Side-chain swaps in an antibody Fv against a Spiroplasma HMA domain-containing protein

Target, the Spiroplasma HMA domain-containing protein: MNKEIRIYIDALDCASCAVTIDKTMQRLNIQDYNVLIPLKEVQISFDEQIVSEKNILGKLKKAGYKGEIIND

Starting Fv, with heavy (HC) and light (LC) chains each numbered sequentially: VH: EVQLQQSGPELVKPGASVKISCKASGYSFNFVYINWMKQSPEKSLEWIGEILILDNERTDNQKFKAKATLTVDKSSSTAYMQLKSLTSEDSAVYYCARDSFDYWGQGTSVTVSS VL: DIVLTQSPASLAVSLGQRATISCRASESLRRKLLDMLQWYQQKPGQPPKVLIYAAYLRDSGVPARFSGSGSGTDFSLNIHPVEEDDIAMYFCQQDFSPPYTFGGGTKLEIK

Predicted complex (target, then binder):
Amino acid sequence: MNKEIRIYIDALDCASCAVTIDKTMQRLNIQDYNVLIPLKEVQISFDEQIVSEKNILGKLKKAGYKGEIIND
Amino acid sequence: EVQLQQSGPELVKPGASVKISCKASGYSFNFVYINWMKQSPEKSLEWIGEILILDNERTDNQKFKAKATLTVDKSSSTAYMQLKSLTSEDSAVYYCARDSFDYWGQGTSVTVSS
Amino acid sequence: DIVLTQSPASLAVSLGQRATISCRASESLRRKLLDMLQWYQQKPGQPPKVLIYAAYLRDSGVPARFSGSGSGTDFSLNIHPVEEDDIAMYFCQQDFSPPYTFGGGTKLEIK
């Protein structure tokens, strides 16, 4: 079943950042996401049986974009 | 200052191998993929592959899989590309660049002459 | 592989006029809110320099006379007004999916 998360990334403040984050999502084989530079957020819908939150956050960190999940 | 410094030009004979280096300097390049590109004399750019300096995670263009091997030395923040079984078709300028393609190395000219 | 077709192959423009370079992709480059297409400038003896990310987002320090437009499969780079410093090759590039591919390039000259 798909889960939706919002990840705040303090370093997401430029166009080149969005490109790297997009590539990171592709490396995770995630197709349903939005990169929102004004909010410094990546919003992701994914299948927890295929990829975990830990995998997503870890891959972003490896790409230089440490993020934190937003809980509202 | 962020820099990608490539090794110098190579003049080699057919059938040989070369290993091109790309040394990253400046702040924290360990978290950035290094991409390799070939620019042939007719100015076409081709992506060869990418490799993460931190842990050797890589993606290769299948077209170059038999020709090029990408490696890294994390301790020196250096990415390497080895080209083997060189022919005249491998004569080109080779570039490294980081993941967003905003910083490029100066290029390494490889000339394969008989 | 995603093929990028640039036109024209060369372009001669008077100083102060508009140059328009087209890039067409063999499949859509649209990822939700972004089109994953970049534009580069390359002067002789130099590596490429990025101008535009994601079809229309100028890189830091790139003059406003460079602009990108389009979406999906059809994209344009506009240079207005053209200045002498703009004599270069221009490339589009997709990073929508590997293998990442480049257009064949457009040579801009001043007539």

All structures and binding effects below were computed rather than measured.

1. HC glutamate 50 to arginine was paired with LC arginine 31 to serine. HC Glu50 had formed a salt bridge with target Arg27; LC Arg31 had formed one with target Asp22, packed against Gln26 and hydrogen-bonded to Tyr33. The swaps made the Fv bind far worse in the prediction. No reliable pose emerged, perhaps because both salt bridges were forfeited.

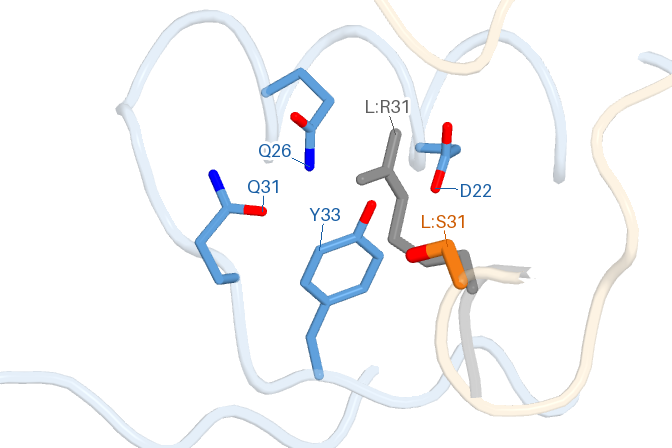
LC arginine 31 to serine, overlaid on the earlier pose, with the old side chain gray, the new one orange and target Asp22, Gln26 and Tyr33 blue. The close-ups each come from a single predicted structure, whose polar contacts are dashed; some don't hold up in repeat predictions, and the text doesn't count them.

2. HC serine 100 to valine changed a CDR-H3 residue resting against target Ser16. Predicted affinity stayed about level with the starting design, which was retained. Valine reached target Val19 and Thr20, but the loss of HC Asp99's backbone hydrogen bond to target Lys23 may have offset this.

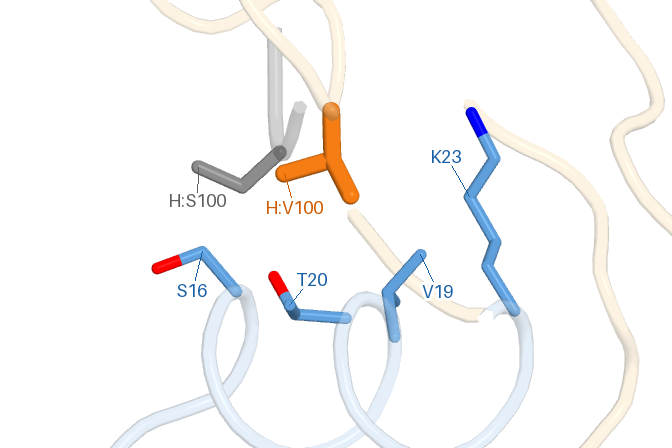
HC serine 100 to valine, with target Ser16, Val19, Thr20 and Lys23.

3. HC serine 100 to threonine accompanied LC tyrosine 53 to phenylalanine, at a framework position covering target Ala15, Ser16 and Val19. Modelled binding moved neither up nor down, and neither swap was kept. Threonine added contact with target Thr20, while phenylalanine preserved the ring's packing, suggesting that the tyrosine hydroxyl was dispensable.

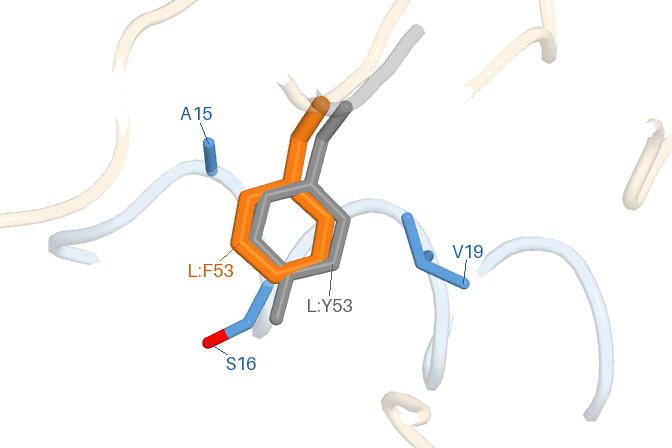
LC tyrosine 53 to phenylalanine, with target Ala15, Ser16 and Val19.

4. This variant combined HC phenylalanine 31 to tryptophan, LC arginine 31 to tryptophan and LC methionine 36 to asparagine. The old residues had touched target Lys62, the Asp22 region, and Val19 and Asp22, respectively. Predicted binding was severely impaired. The pose was uncertain, and added bulk, lost charge or lost nonpolar packing could each have contributed.

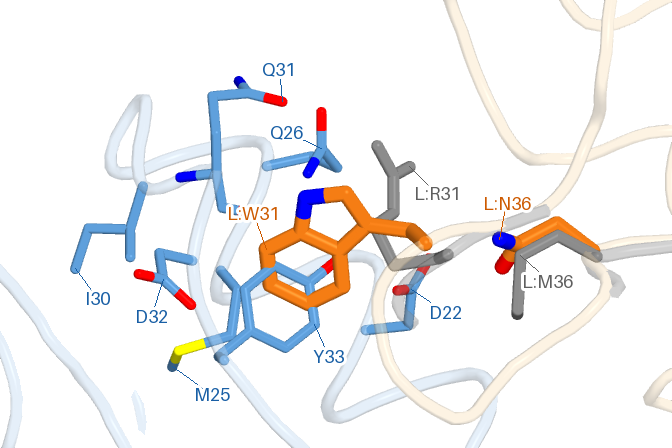
LC arginine 31 to tryptophan and methionine 36 to asparagine, overlaid on the earlier pose near target Asp22, Gln26 and Tyr33.

5. HC isoleucine 53 to methionine, HC aspartate 99 to glutamate and LC lysine 32 to asparagine came together. HC Ile53 had no stable contact, HC Asp99 had paired with target Lys23 and Arg27, and LC Lys32 with target Asp32. The Fv was predicted to bind better, becoming the best design so far. HC Glu99 kept the Arg27 salt bridge and packed against Lys23, while LC Asn32 hydrogen-bonded to the backbone of target Gln31 and Tyr33. These bonds may have outweighed lost CDR-H2 contacts with target Lys59 and Lys62, although no swap was isolated. HC Met53 made no stable contact either.

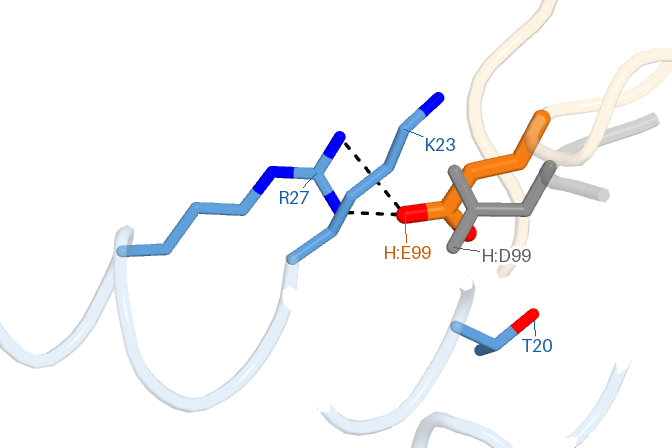
HC aspartate 99 to glutamate, with target Thr20, Lys23 and Arg27.

6. HC glutamate 50 to tyrosine and LC arginine 31 to lysine altered the partners of target Arg27 and Asp22. Predicted affinity sank far below the best design so far. No dependable pose was found. Lysine kept the charge but perhaps could not reproduce arginine's hydrogen bonding, and tyrosine could not form a salt bridge.

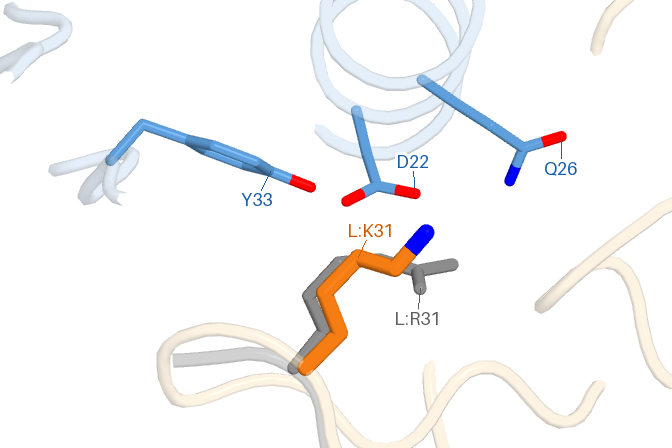
LC arginine 31 to lysine, with target Asp22, Gln26 and Tyr33.

7. LC leucine 33 to asparagine changed a CDR-L1 residue lying against Asn34 in a target strand. Modelled binding moved upward, and the swap was carried forward. Asparagine retained that packing and hydrogen-bonded to the backbone of target Val35, while LC Leu34 gained contact with target Ala18. The amide probably satisfied an exposed backbone group, which leucine's side chain could not.

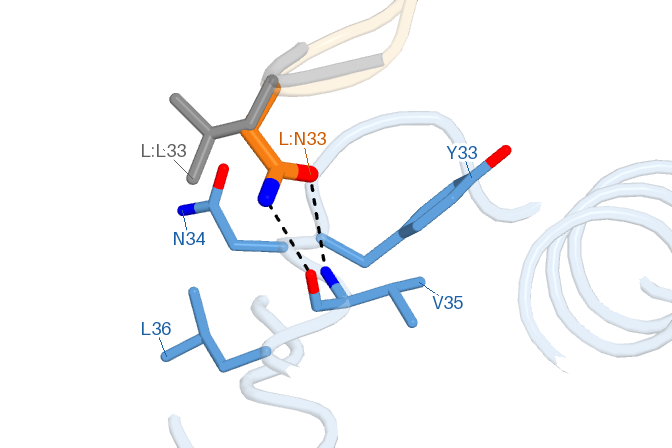
LC leucine 33 to asparagine, with target Tyr33, Asn34, Val35 and Leu36.

8. HC tyrosine 33 to glutamate and HC glutamate 99 to histidine, both at contacts with target Arg27, joined LC asparagine 32 to isoleucine, at a residue bonded to the target backbone. Predicted binding was greatly impaired. HC Glu33 formed salt bridges with target Lys23 and Arg27, but HC His99 lacked the Arg27 bridge, and LC Ile32 merely packed on target Asp32 and Asn34. The new charge pairs apparently could not compensate.

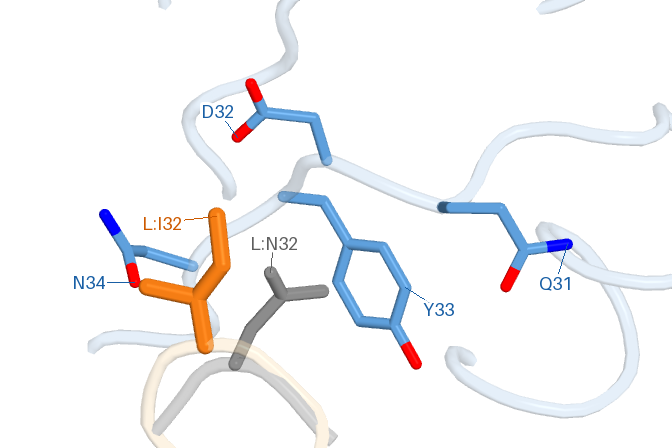
LC asparagine 32 to isoleucine, with target Gln31, Asp32, Tyr33 and Asn34.

9. HC serine 100 to lysine, at a residue grazing target Ser16 and Thr20, was combined with LC arginine 31 to lysine, opposite target Asp22. The pair made modelled binding far worse, with no trustworthy pose. Losing arginine was again a plausible cause, as was placing a positive charge near target Lys23.

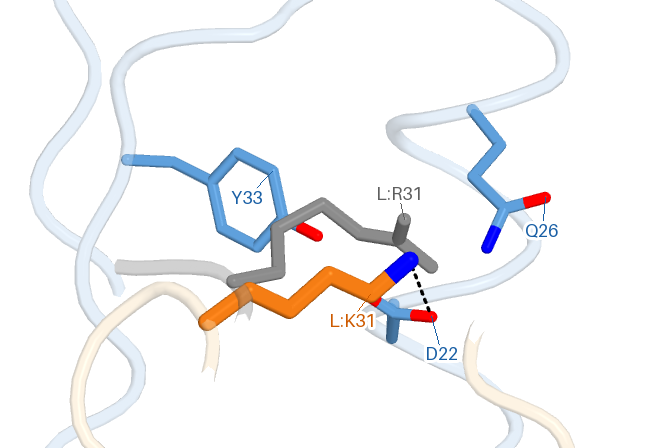
LC arginine 31 to lysine, with target Asp22, Gln26 and Tyr33.

10. LC asparagine 32 to leucine and LC asparagine 33 to serine replaced two residues hydrogen-bonded to the target backbone. Predicted affinity fell well below the best design so far. LC Ser33 still bonded to target Val35, whereas LC Leu32 offered only packing, and LC Leu34 left target Ala18. As in variant 8, losing the backbone bonds of LC Asn32 was a likely cause.

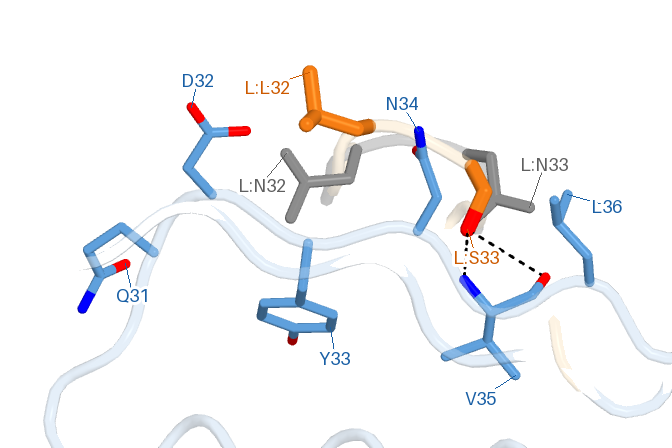
LC asparagine 32 to leucine and asparagine 33 to serine, with target Gln31 through Leu36.

11. HC serine 100 to glutamine, beside target Ser16 and Thr20, accompanied LC tyrosine 53 to isoleucine, over target Ala15, Ser16 and Val19. Per the model, binding moved downward. Glutamine hydrogen-bonded to Thr20, but isoleucine missed Val19, suggesting poorer coverage of the helix than a ring provided.

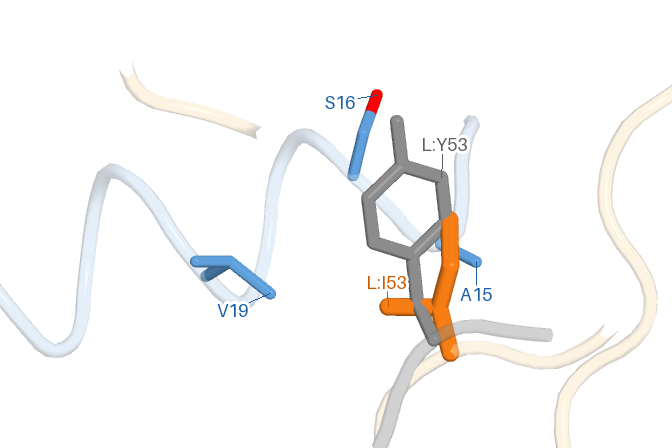
LC tyrosine 53 to isoleucine, with target Ala15, Ser16 and Val19.

12. LC tyrosine 53 to asparagine, made alone, changed the same helix contact. Predicted binding was impaired. Asparagine touched all three target residues and HC Asp102 bonded to target Ser16, but LC Leu34 lost target Ala18. A small amide probably covered this largely nonpolar patch less well than an aromatic ring.

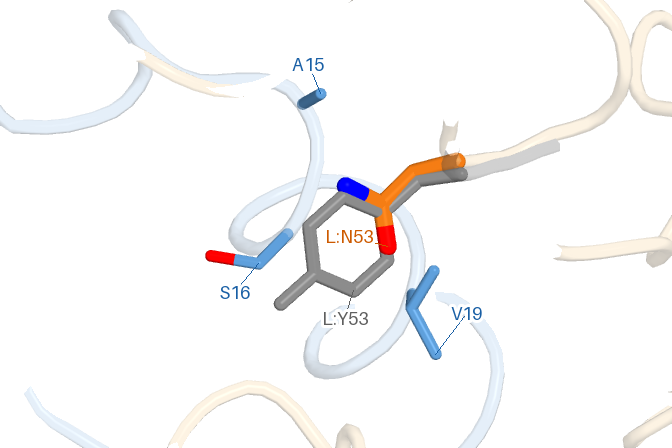
LC tyrosine 53 to asparagine, with target Ala15, Ser16 and Val19.

13. LC asparagine 33 to phenylalanine and LC leucine 57 to threonine altered contacts with target Val35 and Ala15, respectively. Together they made the Fv bind far worse in the model. The pose was unresolved; a bulky ring unable to bond to the strand, or reduced nonpolar contact with Ala15, might have been responsible.

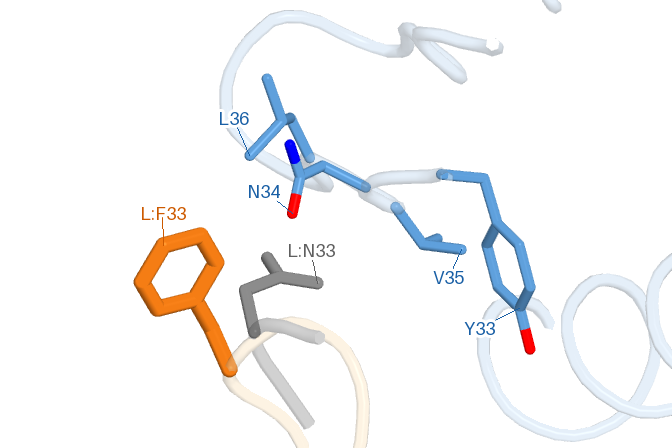
LC asparagine 33 to phenylalanine, with target Tyr33, Asn34, Val35 and Leu36.

14. HC phenylalanine 101 to leucine changed a residue that only brushed target Lys23. Predicted affinity remained about level, and the swap was not kept. Leucine made no lasting contact and HC Glu99 lost its backbone hydrogen bond to Lys23, so both interactions seemed peripheral.

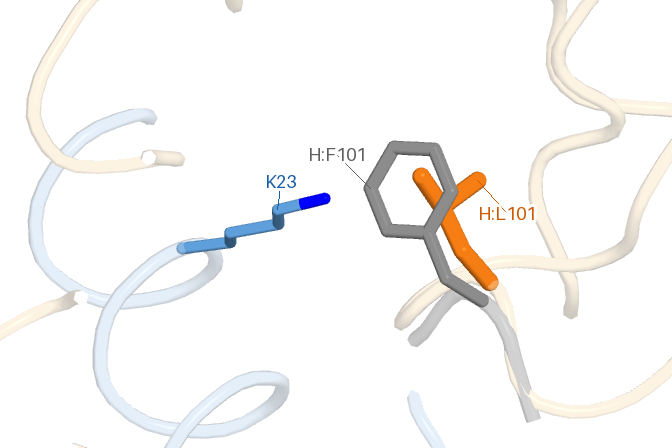
HC phenylalanine 101 to leucine, with target Lys23.

15. HC serine 100 to valine, near target Ser16 and Thr20, was paired with LC aspartate 95 to serine, at a residue packed against target Lys23. Modelled binding moved upward, and both swaps were retained. Valine packed on target Ser16, Val19 and Thr20, serine grazed Val19, and Lys23 gained a salt bridge with HC Glu50 and contact with HC Tyr33. Valine alone had been neutral in the starting design, so the gain may have depended on serine or on the intervening swaps.

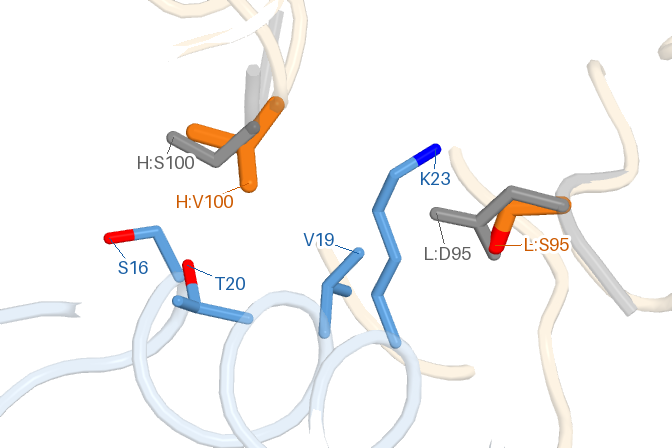
HC serine 100 to valine and LC aspartate 95 to serine, with target Ser16, Val19, Thr20 and Lys23.

16. LC tyrosine 100 to aspartate replaced a CDR-L3 residue hydrogen-bonded to target Lys23. Predicted binding was essentially preserved, and tyrosine stayed. Aspartate scarcely reached Lys23, which also lost its contacts with HC Tyr33 and Glu50. The acid was probably too short for a salt bridge.

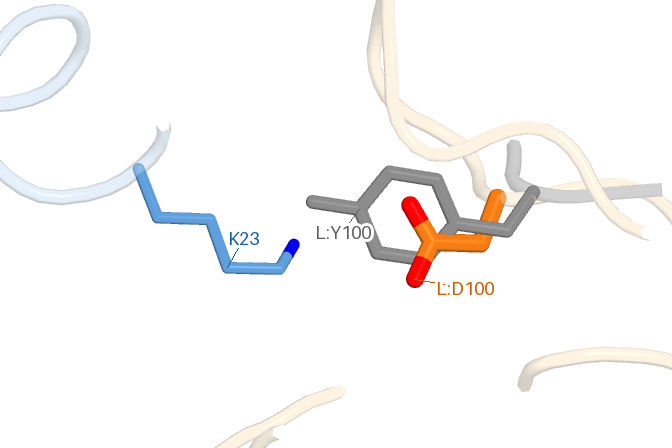
LC tyrosine 100 to aspartate, with target Lys23.

17. LC methionine 36 to leucine, against target Asp22, accompanied LC tyrosine 100 to glutamate, opposite target Lys23. The swaps made the Fv bind better in the prediction and were kept. Leucine maintained the packing, and glutamate formed the salt bridge that aspartate had missed, although Lys23 again lost its HC Tyr33 and Glu50 contacts. The longer acid plausibly explained the gain, but leucine's share was not separated.

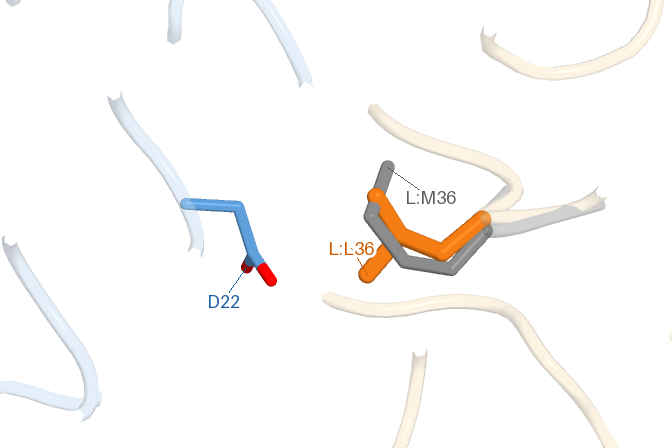
LC methionine 36 to leucine, with target Asp22.

Variant 17 was the best design overall, with a confidently modelled interface and far better predicted binding than the start. It carried HC Met53, Glu99 and Val100, and LC Asn32, Asn33, Leu36, Ser95 and Glu100.

Final sequence: VH: EVQLQQSGPELVKPGASVKISCKASGYSFNFVYINWMKQSPEKSLEWIGEILMLDNERTDNQKFKAKATLTVDKSSSTAYMQLKSLTSEDSAVYYCAREVFDYWGQGTSVTVSS VL: DIVLTQSPASLAVSLGQRATISCRASESLRRNNLDLLQWYQQKPGQPPKVLIYAAYLRDSGVPARFSGSGSGTDFSLNIHPVEEDDIAMYFCQQSFSPPETFGGGTKLEIK

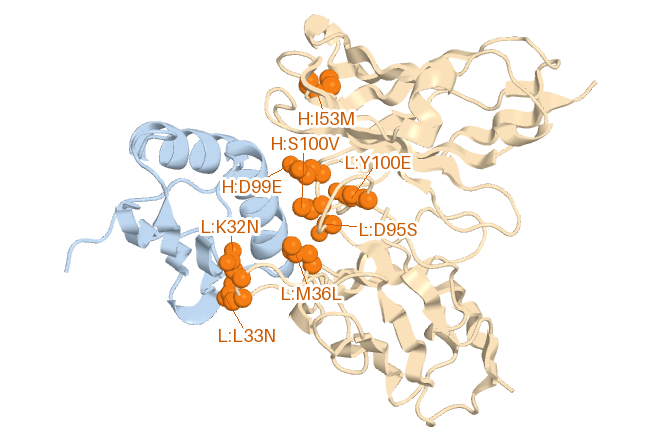
The final complex, with the target pale blue, the binder pale orange and side chains differing from the start as orange spheres.

The predictions favored long acidic side chains facing the target's basic helix residues: HC Glu50 and Glu99 for Arg27, and LC Glu100 for Lys23. Along the target backbone from Gln31 to Val35, they favored small hydrogen-bonding residues, namely asparagine at LC 32 and 33. The patch spanning target Ala15 to Thr20 suited an aromatic ring at LC 53, supported by nonpolar HC Val100, LC Leu34 and LC Leu57. Opposite target Asp22, they favored LC Arg31: every variant lacking it was predicted to bind far worse, though each carried other swaps. The changes to avoid were replacing that arginine or HC Glu50, putting hydrophobic residues at LC 32 or 33, and removing the ring at LC 53.